Engineer: The target is urease subunit gamma from Nitrososphaerota.

Target sequence: MIDIQIIIKGEKAQNSFSQKYYYPHESDEEIFFNSVQLVIARIEKKLKINLNEVLTIFLDFLVREHRKKRDIDEIKENLSKLLTHDQVLIGVPELVKKIEFSGRIDLNPKFTIVLNEPILIPEYIIKA

Starting minibinder: SRMEEIKRRASELSPEGKEKLLAFITEWIESFLEDIDDNYSEEQQKNIFQIFLTDVEAFIDNL

Folding the sequences together gives this model.
Amino acid sequence: MIDIQIIIKGEKAQNSFSQKYYYPHESDEEIFFNSVQLVIARIEKKLKINLNEVLTIFLDFLVREHRKKRDIDEIKENLSKLLTHDQVLIGVPELVKKIEFSGRIDLNPKFTIVLNEPILIPEYIIKA
Amino acid sequence: SRMEEIKRRASELSPEGKEKLLAFITEWIESFLEDIDDNYSEEQQKNIFQIFLTDVEAFIDNL
Repeated sequence: MIDIQIIIKGEKAQNSFSQKYYYPHESDEEIFFNSVQLVIARIEKKLKINLNEVLTIFLDFLVREHRKKRDIDEIKENLSKLLTHDQVLIGVPELVKKIEFSGRIDLNPKFTIVLNEPILIPEYIIKA
Repeated sequence: SRMEEIKRRASELSPEGKEKLLAFITEWIESFLEDIDDNYSEEQQKNIFQIFLTDVEAFIDNL
């Protein structure tokens, strides 16, 4: 079971944007994991991925590592290393300046993870 | 409609905001068109446009 809300706040946004991921049964989760495989295939082809695909990749990593009982602080650190600016569409790093994951996976206690600037923009691009 | 509201919000953007939005949309579409093949389910294909609209809404919110 996956029951996670993702809240993102862009660099200049006045309001946050949220998206709910609710997969209560294995058949629902299979739909999610099929979409993950499509995104991975696009990454392997060196295609830049969009905002929705970024959130999909982050959630997949979170779900897998949480199910492995990985420490939350370690998961948070590794999420911030998962994608680089050149793997995503223009403007996407700024859209996900802050990401919050909250909810529950399986029968485990609810949790919250907050990432700040998980996709870094090199200084030479910012000044161009 | 959802698209009409997006058009209305886009029309209210500054010239700089419109340029950034056009660049985002162009790159989104180009990346996706390079990967059109039979790997997507019929349901996923029907949802692609809704995903696009959601991403555009988030981008406009950040301008």

Analyst: Every structure and outcome here is predicted from a modelled interface, not measured.

Engineer: The first binder mutant is F24→Q + E27→S + A58→V + N62→S. On the target, the old residues touch L95, L89 and I90, F17, and the G10–A13 loop plus L95, respectively. How does it fare?

Analyst: It scores far below the start, which remains our template, the best design so far. No reliable pose emerges, perhaps because both nonpolar packing and hydrogen bonds to the target backbone suffer.

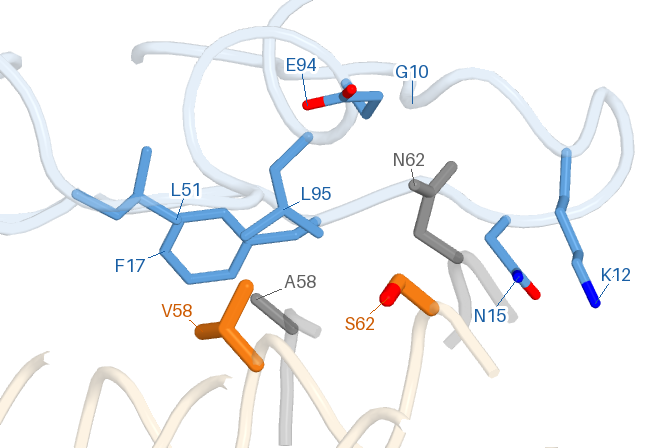
N62→S and A58→V near target K12, F17 and L95, with old side chains gray, new ones orange and target residues blue. In every panel, a dashed line is a polar contact in that particular model; the text follows the consensus of the predictions, so the two can differ.

Engineer: What about K20→R + A23→G + E27→Y + Q44→L? Binder K20 sits near target K12, E27 hydrogen-bonds to target I90's backbone, and A23 and Q44 make glancing contacts.

Analyst: This ranks much lower and cannot be placed confidently. Tyrosine may not reproduce glutamate's hydrogen bond, and glycine could loosen helix 2.

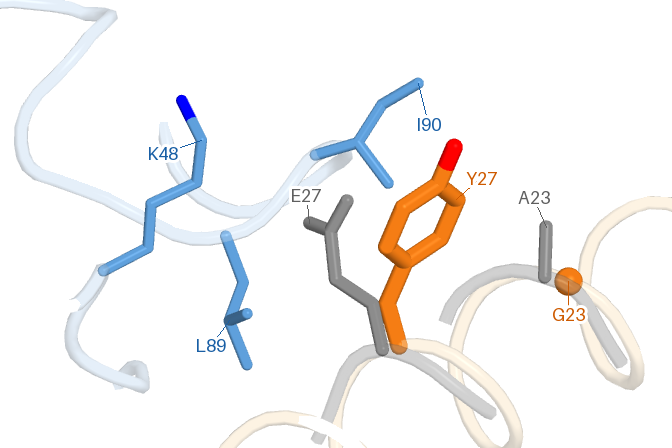
E27→Y and A23→G beside target K48, L89 and I90.

Engineer: And F59→L alone? That helix 3 phenylalanine rests against target L95.

Analyst: It is predicted to be strongly beneficial and becomes the template. L59 meets target G91, while binder F24 moves from target L95 to L89, A23 settles against target I90, and K20 forms a salt bridge with target E94. The smaller hydrophobic side chain probably lets the helices seat differently.

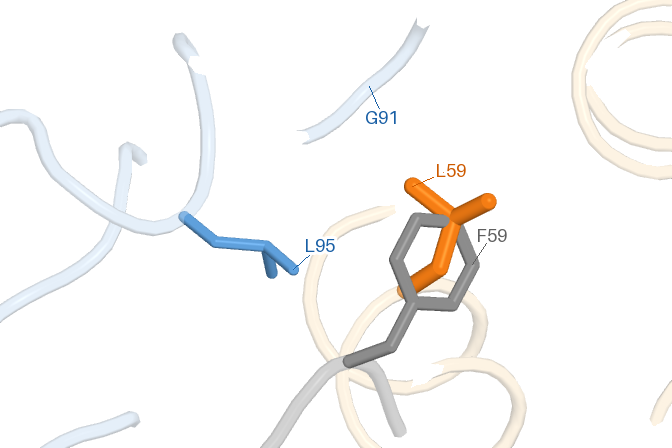
F59→L with target G91 and L95.

Engineer: Next is W28→L + E34→D + Y40→F + D55→E. W28 contacts target L89 and E34 target L47, while Y40 grazes target R42, and D55 target N50, L51 and L95.

Analyst: The mutant is far inferior by the score. E55 gains hydrogen bonds to the backbone of target L51 and N52, but D34 and F40 have no steady partners, and binder E27 and S31 lose contacts with target K48. Those losses may outweigh the gain.

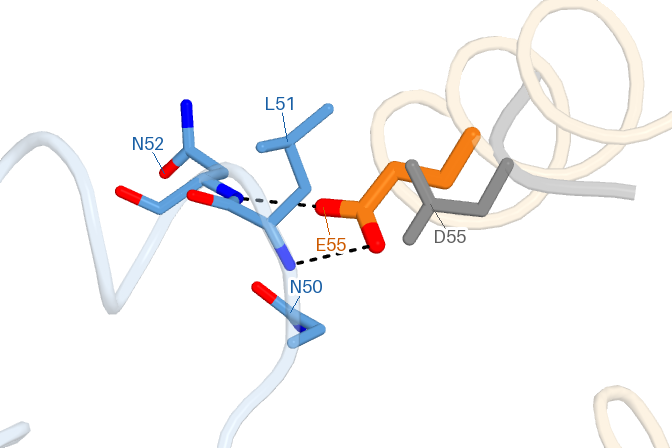
D55→E beside target N50, L51 and N52.

Engineer: How about E34→W + D35→E + Y40→E? D35 forms salt bridges with target R42 and K45, E34 lies against target L47, and Y40 brushes target R42.

Analyst: It is expected to be a much weaker binder, with no dependable pose. Glutamate keeps the charge at 35 but might misplace it, though either other mutation could be responsible.

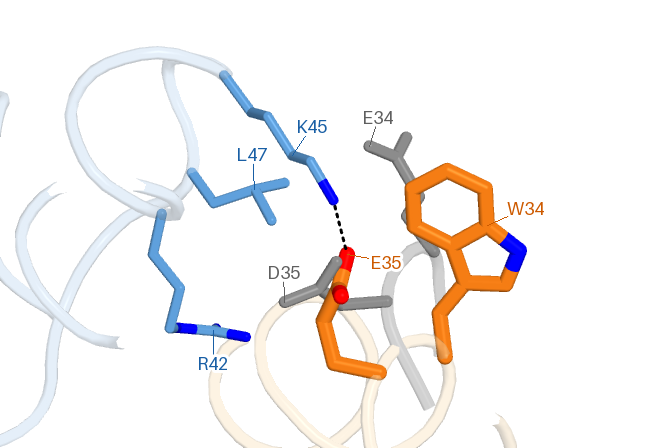
D35→E and E34→W near target R42, K45 and L47.

Engineer: Consider E12→K + F32→I + I51→K + A58→M. Binder E12 has no steady contact, and the others touch target R42, N52 and L95, respectively.

Analyst: That scores below the template. M58 reaches target I8, F17 and L51, and K51 keeps target N52, but I32 only skims target R42. Losing the aromatic face against that arginine may contribute, as may binder E27's lost packing with target K48.

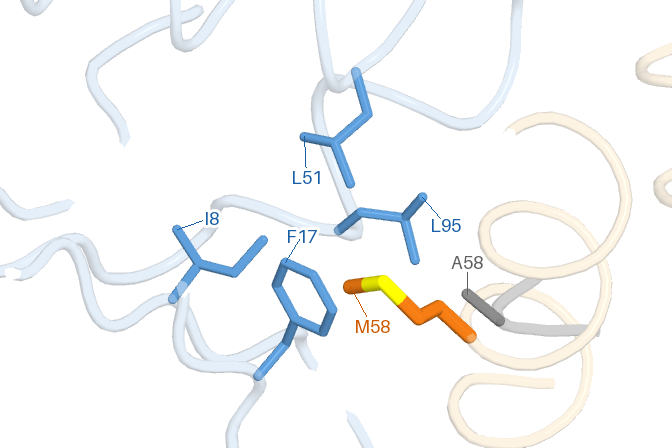
A58→M among target I8, F17, L51 and L95.

Engineer: What does D35→A do alone, at the aspartate paired with target R42 and K45?

Analyst: It is predicted to be severely deleterious, leaving no credible pose. This single mutation isolates D35's importance, probably because its carboxylate anchors helix 2 to those positive charges.

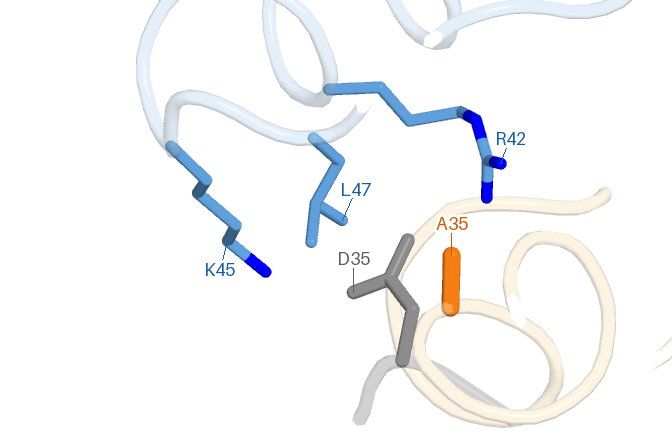
D35→A facing target R42, K45 and L47.

Engineer: Then W28→D + F32→V + L33→K? W28 leans on target L89 and F32 on target R42, while L33 has no regular partner.

Analyst: It ranks far lower, and its placement is uncertain. Aspartate is a poor match for a leucine surface, and replacing three hydrophobic residues might also unsettle the binder's fold.

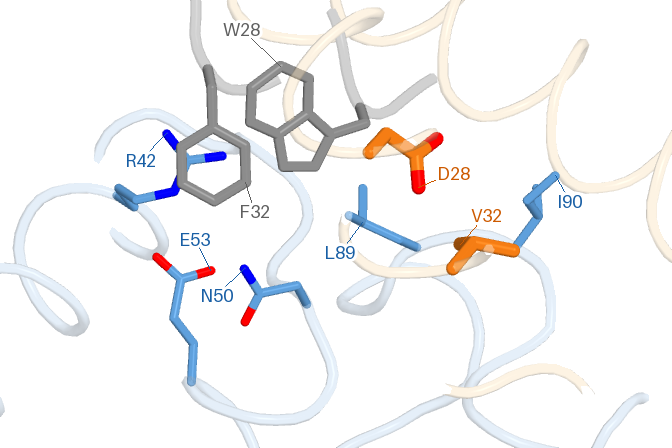
W28→D and F32→V near target R42, N50 and L89.

Engineer: Take A23→V + D61→H + N62→R. A23 contacts target I90, D61's backbone bonds to target N15, and N62 bonds to the backbone of target E11 and K12.

Analyst: The mutant scores far below the template, without a trustworthy pose. Arginine may be too long to replace asparagine against that loop, and it brings positive charge near target K12.

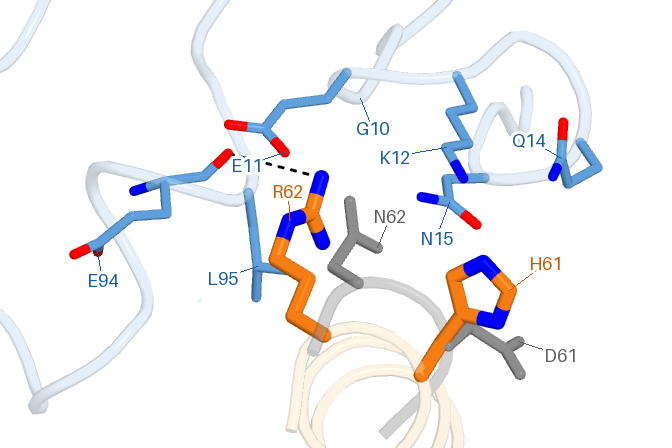
N62→R and D61→H by target E11, K12 and N15.

Engineer: What of F32→I + Q45→E + I48→T + D55→E? F32 lies on target R42, D55 grazes target N50, L51 and L95, and the other two lack steady contacts.

Analyst: A much weaker binder is expected, and no pose is convincing. Both mutants carrying F32→I have lost ground, which hints that the ring matters without isolating it.

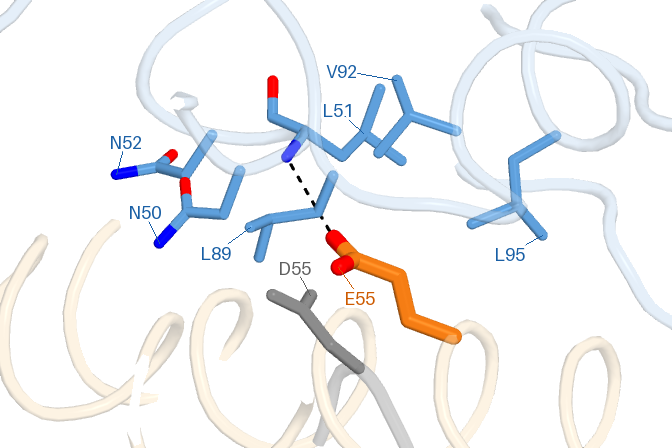
D55→E near target N50, L51, N52 and L95.

Engineer: And A23→S + S31→R + L59→K? A23 meets target I90, S31 hydrogen-bonds with target R42 and K48, and L59 touches target G91.

Analyst: This is predicted to be highly deleterious, with no settled pose. Arginine could crowd serine's niche, while lysine would put a charge against a largely nonpolar patch.

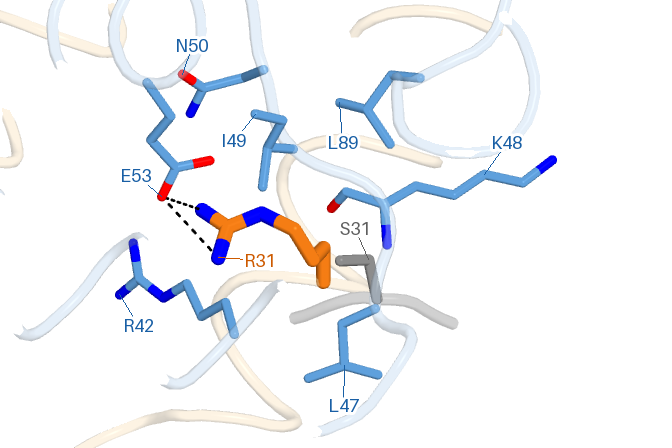
S31→R among target R42, L47 and K48.

Engineer: Now F24→L + E27→W + S31→E + L63→E. F24 covers target L89 and I90, E27 pairs with target K48, S31 bonds to target R42 and K48, and L63's backbone bonds to target K12.

Analyst: By the score it is greatly inferior, and its position on the target is unresolved. Larger residues at 27 and 31 plausibly disrupt the polar network around target K48.

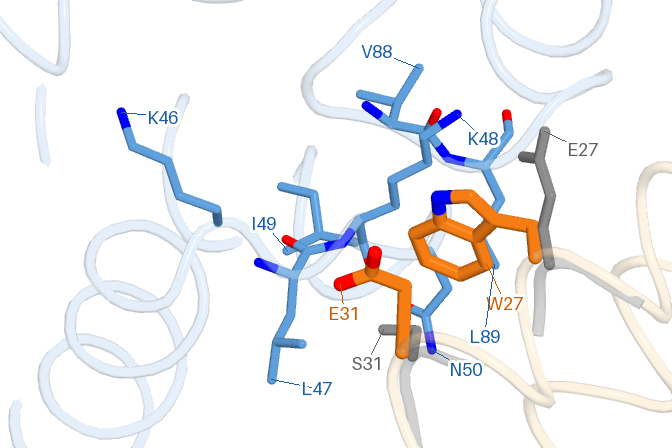
E27→W and S31→E, laid onto the template's pose, near target L47, K48 and L89.

Engineer: How does K20→E + E27→D + E34→N + Y40→W compare? K20 and E27 form salt bridges with target E94 and K48, respectively, E34 contacts target L47, and Y40 skims target R42.

Analyst: It ranks much lower. All four new residues touch only lightly, both salt bridges disappear, and binder A23 and F24 lose their packing against target I90. Aspartate may be too short to do E27's job.

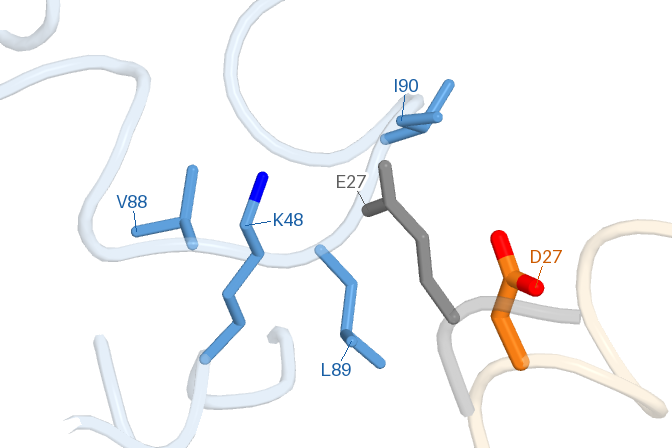
E27→D beside target K48, L89 and I90.

Engineer: What happens with K20→N + Y40→H + L59→Y + N62→Y? On the target, these positions meet E94, R42 faintly, G91, and the E11–K12 backbone plus L95, respectively.

Analyst: It scores far below the template. Both tyrosines reach target L95, but Y62 lacks asparagine's hydrogen bonds, and binder F24 slips from target L89 and I90 back to L95. That resembles the start, suggesting that a ring at 59 favors the earlier seating.

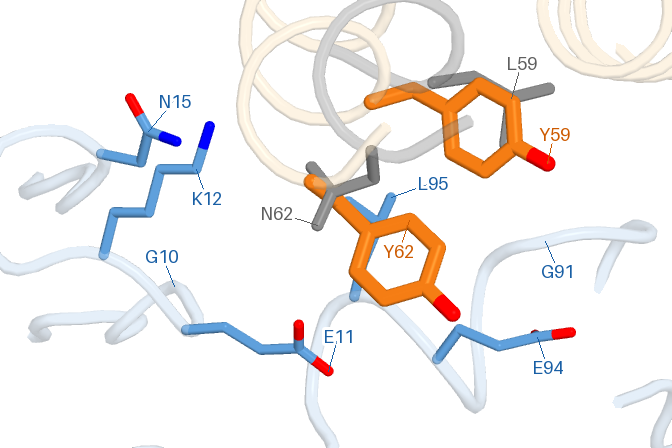
N62→Y and L59→Y near target K12, G91, E94 and L95.

Engineer: Next comes A23→H + D35→N + A58→P + L63→I. Their present target partners are I90, the R42 and K45 pair, L95, and K12, respectively.

Analyst: The set is predicted to be strongly deleterious and yields no reliable pose. Neutralizing D35 may suffice, judging from D35→A, and proline probably distorts helix 3.

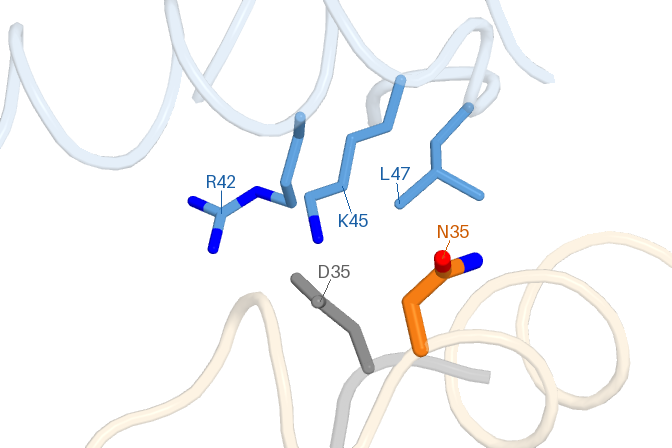
D35→N opposite target R42, K45 and L47.

Engineer: And K20→L + A23→M + L63→F? K20 pairs with target E94, A23 touches target I90, and L63's backbone bonds to target K12.

Analyst: It ranks higher and becomes the template. L20 and M23 both lie against target I90, F63 meets target E94, and binder L59 gains target L95. Added nonpolar contact seems to repay the lost salt bridge, though no single mutation can be credited.

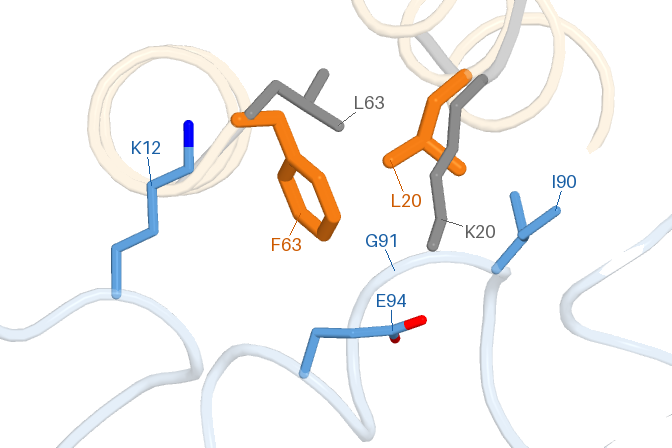
K20→L and L63→F near target K12, I90 and E94.

Engineer: What about M23→A + D55→E + A58→M + F63→L? M23 contacts target I90, D55 brushes target N50 and L51, A58 touches target L95, and F63 target E94.

Analyst: This is expected to be a stronger binder and is the new template. A23 keeps target I90, while L63 has no steady contact. E55 hydrogen-bonds to the backbone of target L51 and N52, and M58 nestles against target I8, F17 and L51. Their extra reach probably helps, so their earlier losses may reflect the accompanying mutations.

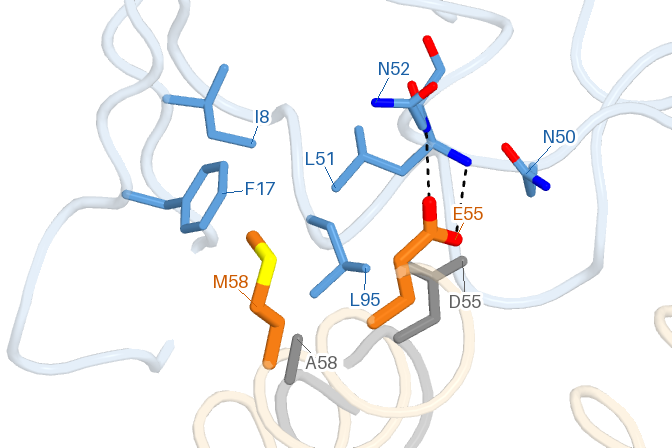
D55→E and A58→M with target I8, F17, L51 and N52.

Engineer: How about L20→A + I51→Q + E55→L? L20 rests on target I90, I51 on target N52, and E55 bonds to the backbone of target L51 and N52.

Analyst: It scores far below the template and has no dependable pose. Leucine's side chain cannot accept those hydrogen bonds, and alanine offers target I90 less surface, so both may contribute.

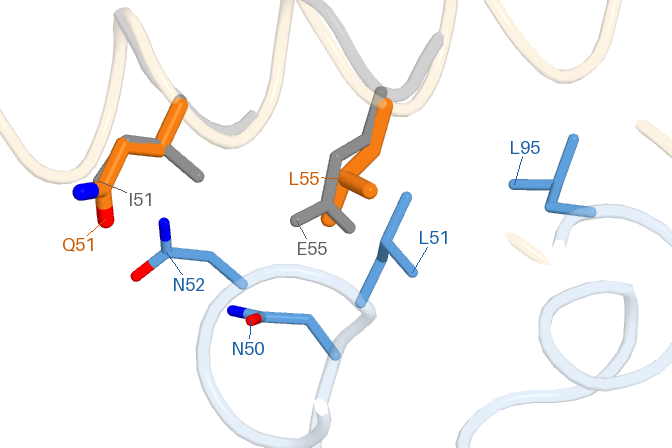
E55→L and I51→Q, laid onto the template's pose, near target N50, L51 and N52.

Engineer: Which design is best overall?

Analyst: The one carrying K20→L + D55→E + A58→M + F59→L, which ranks far higher than the start and has a confidently predicted interface.

Its sequence: SRMEEIKRRASELSPEGKELLLAFITEWIESFLEDIDDNYSEEQQKNIFQIFLTEVEMLIDNL

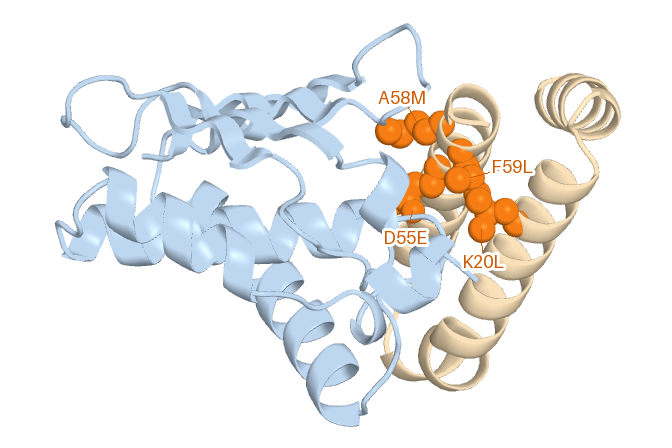
The final complex, with the target pale blue, the binder pale orange and side chains that differ from the start as orange spheres.

Engineer: What does this target want from a binder?

Analyst: On binder helix 2, the predictions favor aspartate at 35 for target R42 and K45, a small hydrogen-bonding serine at 31, and glutamate at 27 for target K48 and the I90 backbone. Nonpolar residues at 20, 23, 24 and 28 cover target L89 and I90, and phenylalanine at 32 lies against target R42.

On helix 3, they favor leucine at 59 against target L95, and methionine at 58 for target I8, F17 and L51. Glutamate at 55 and asparagine at 62 supply hydrogen bonds to the target backbone.

They disfavor removing the charge at 35, enlarging 31 or 62, replacing E27, making 55 nonpolar, and placing a ring or charge at 59. Only D35→A and F59→L appear alone, so the other preferences are inferences from combined mutations and modelled contacts.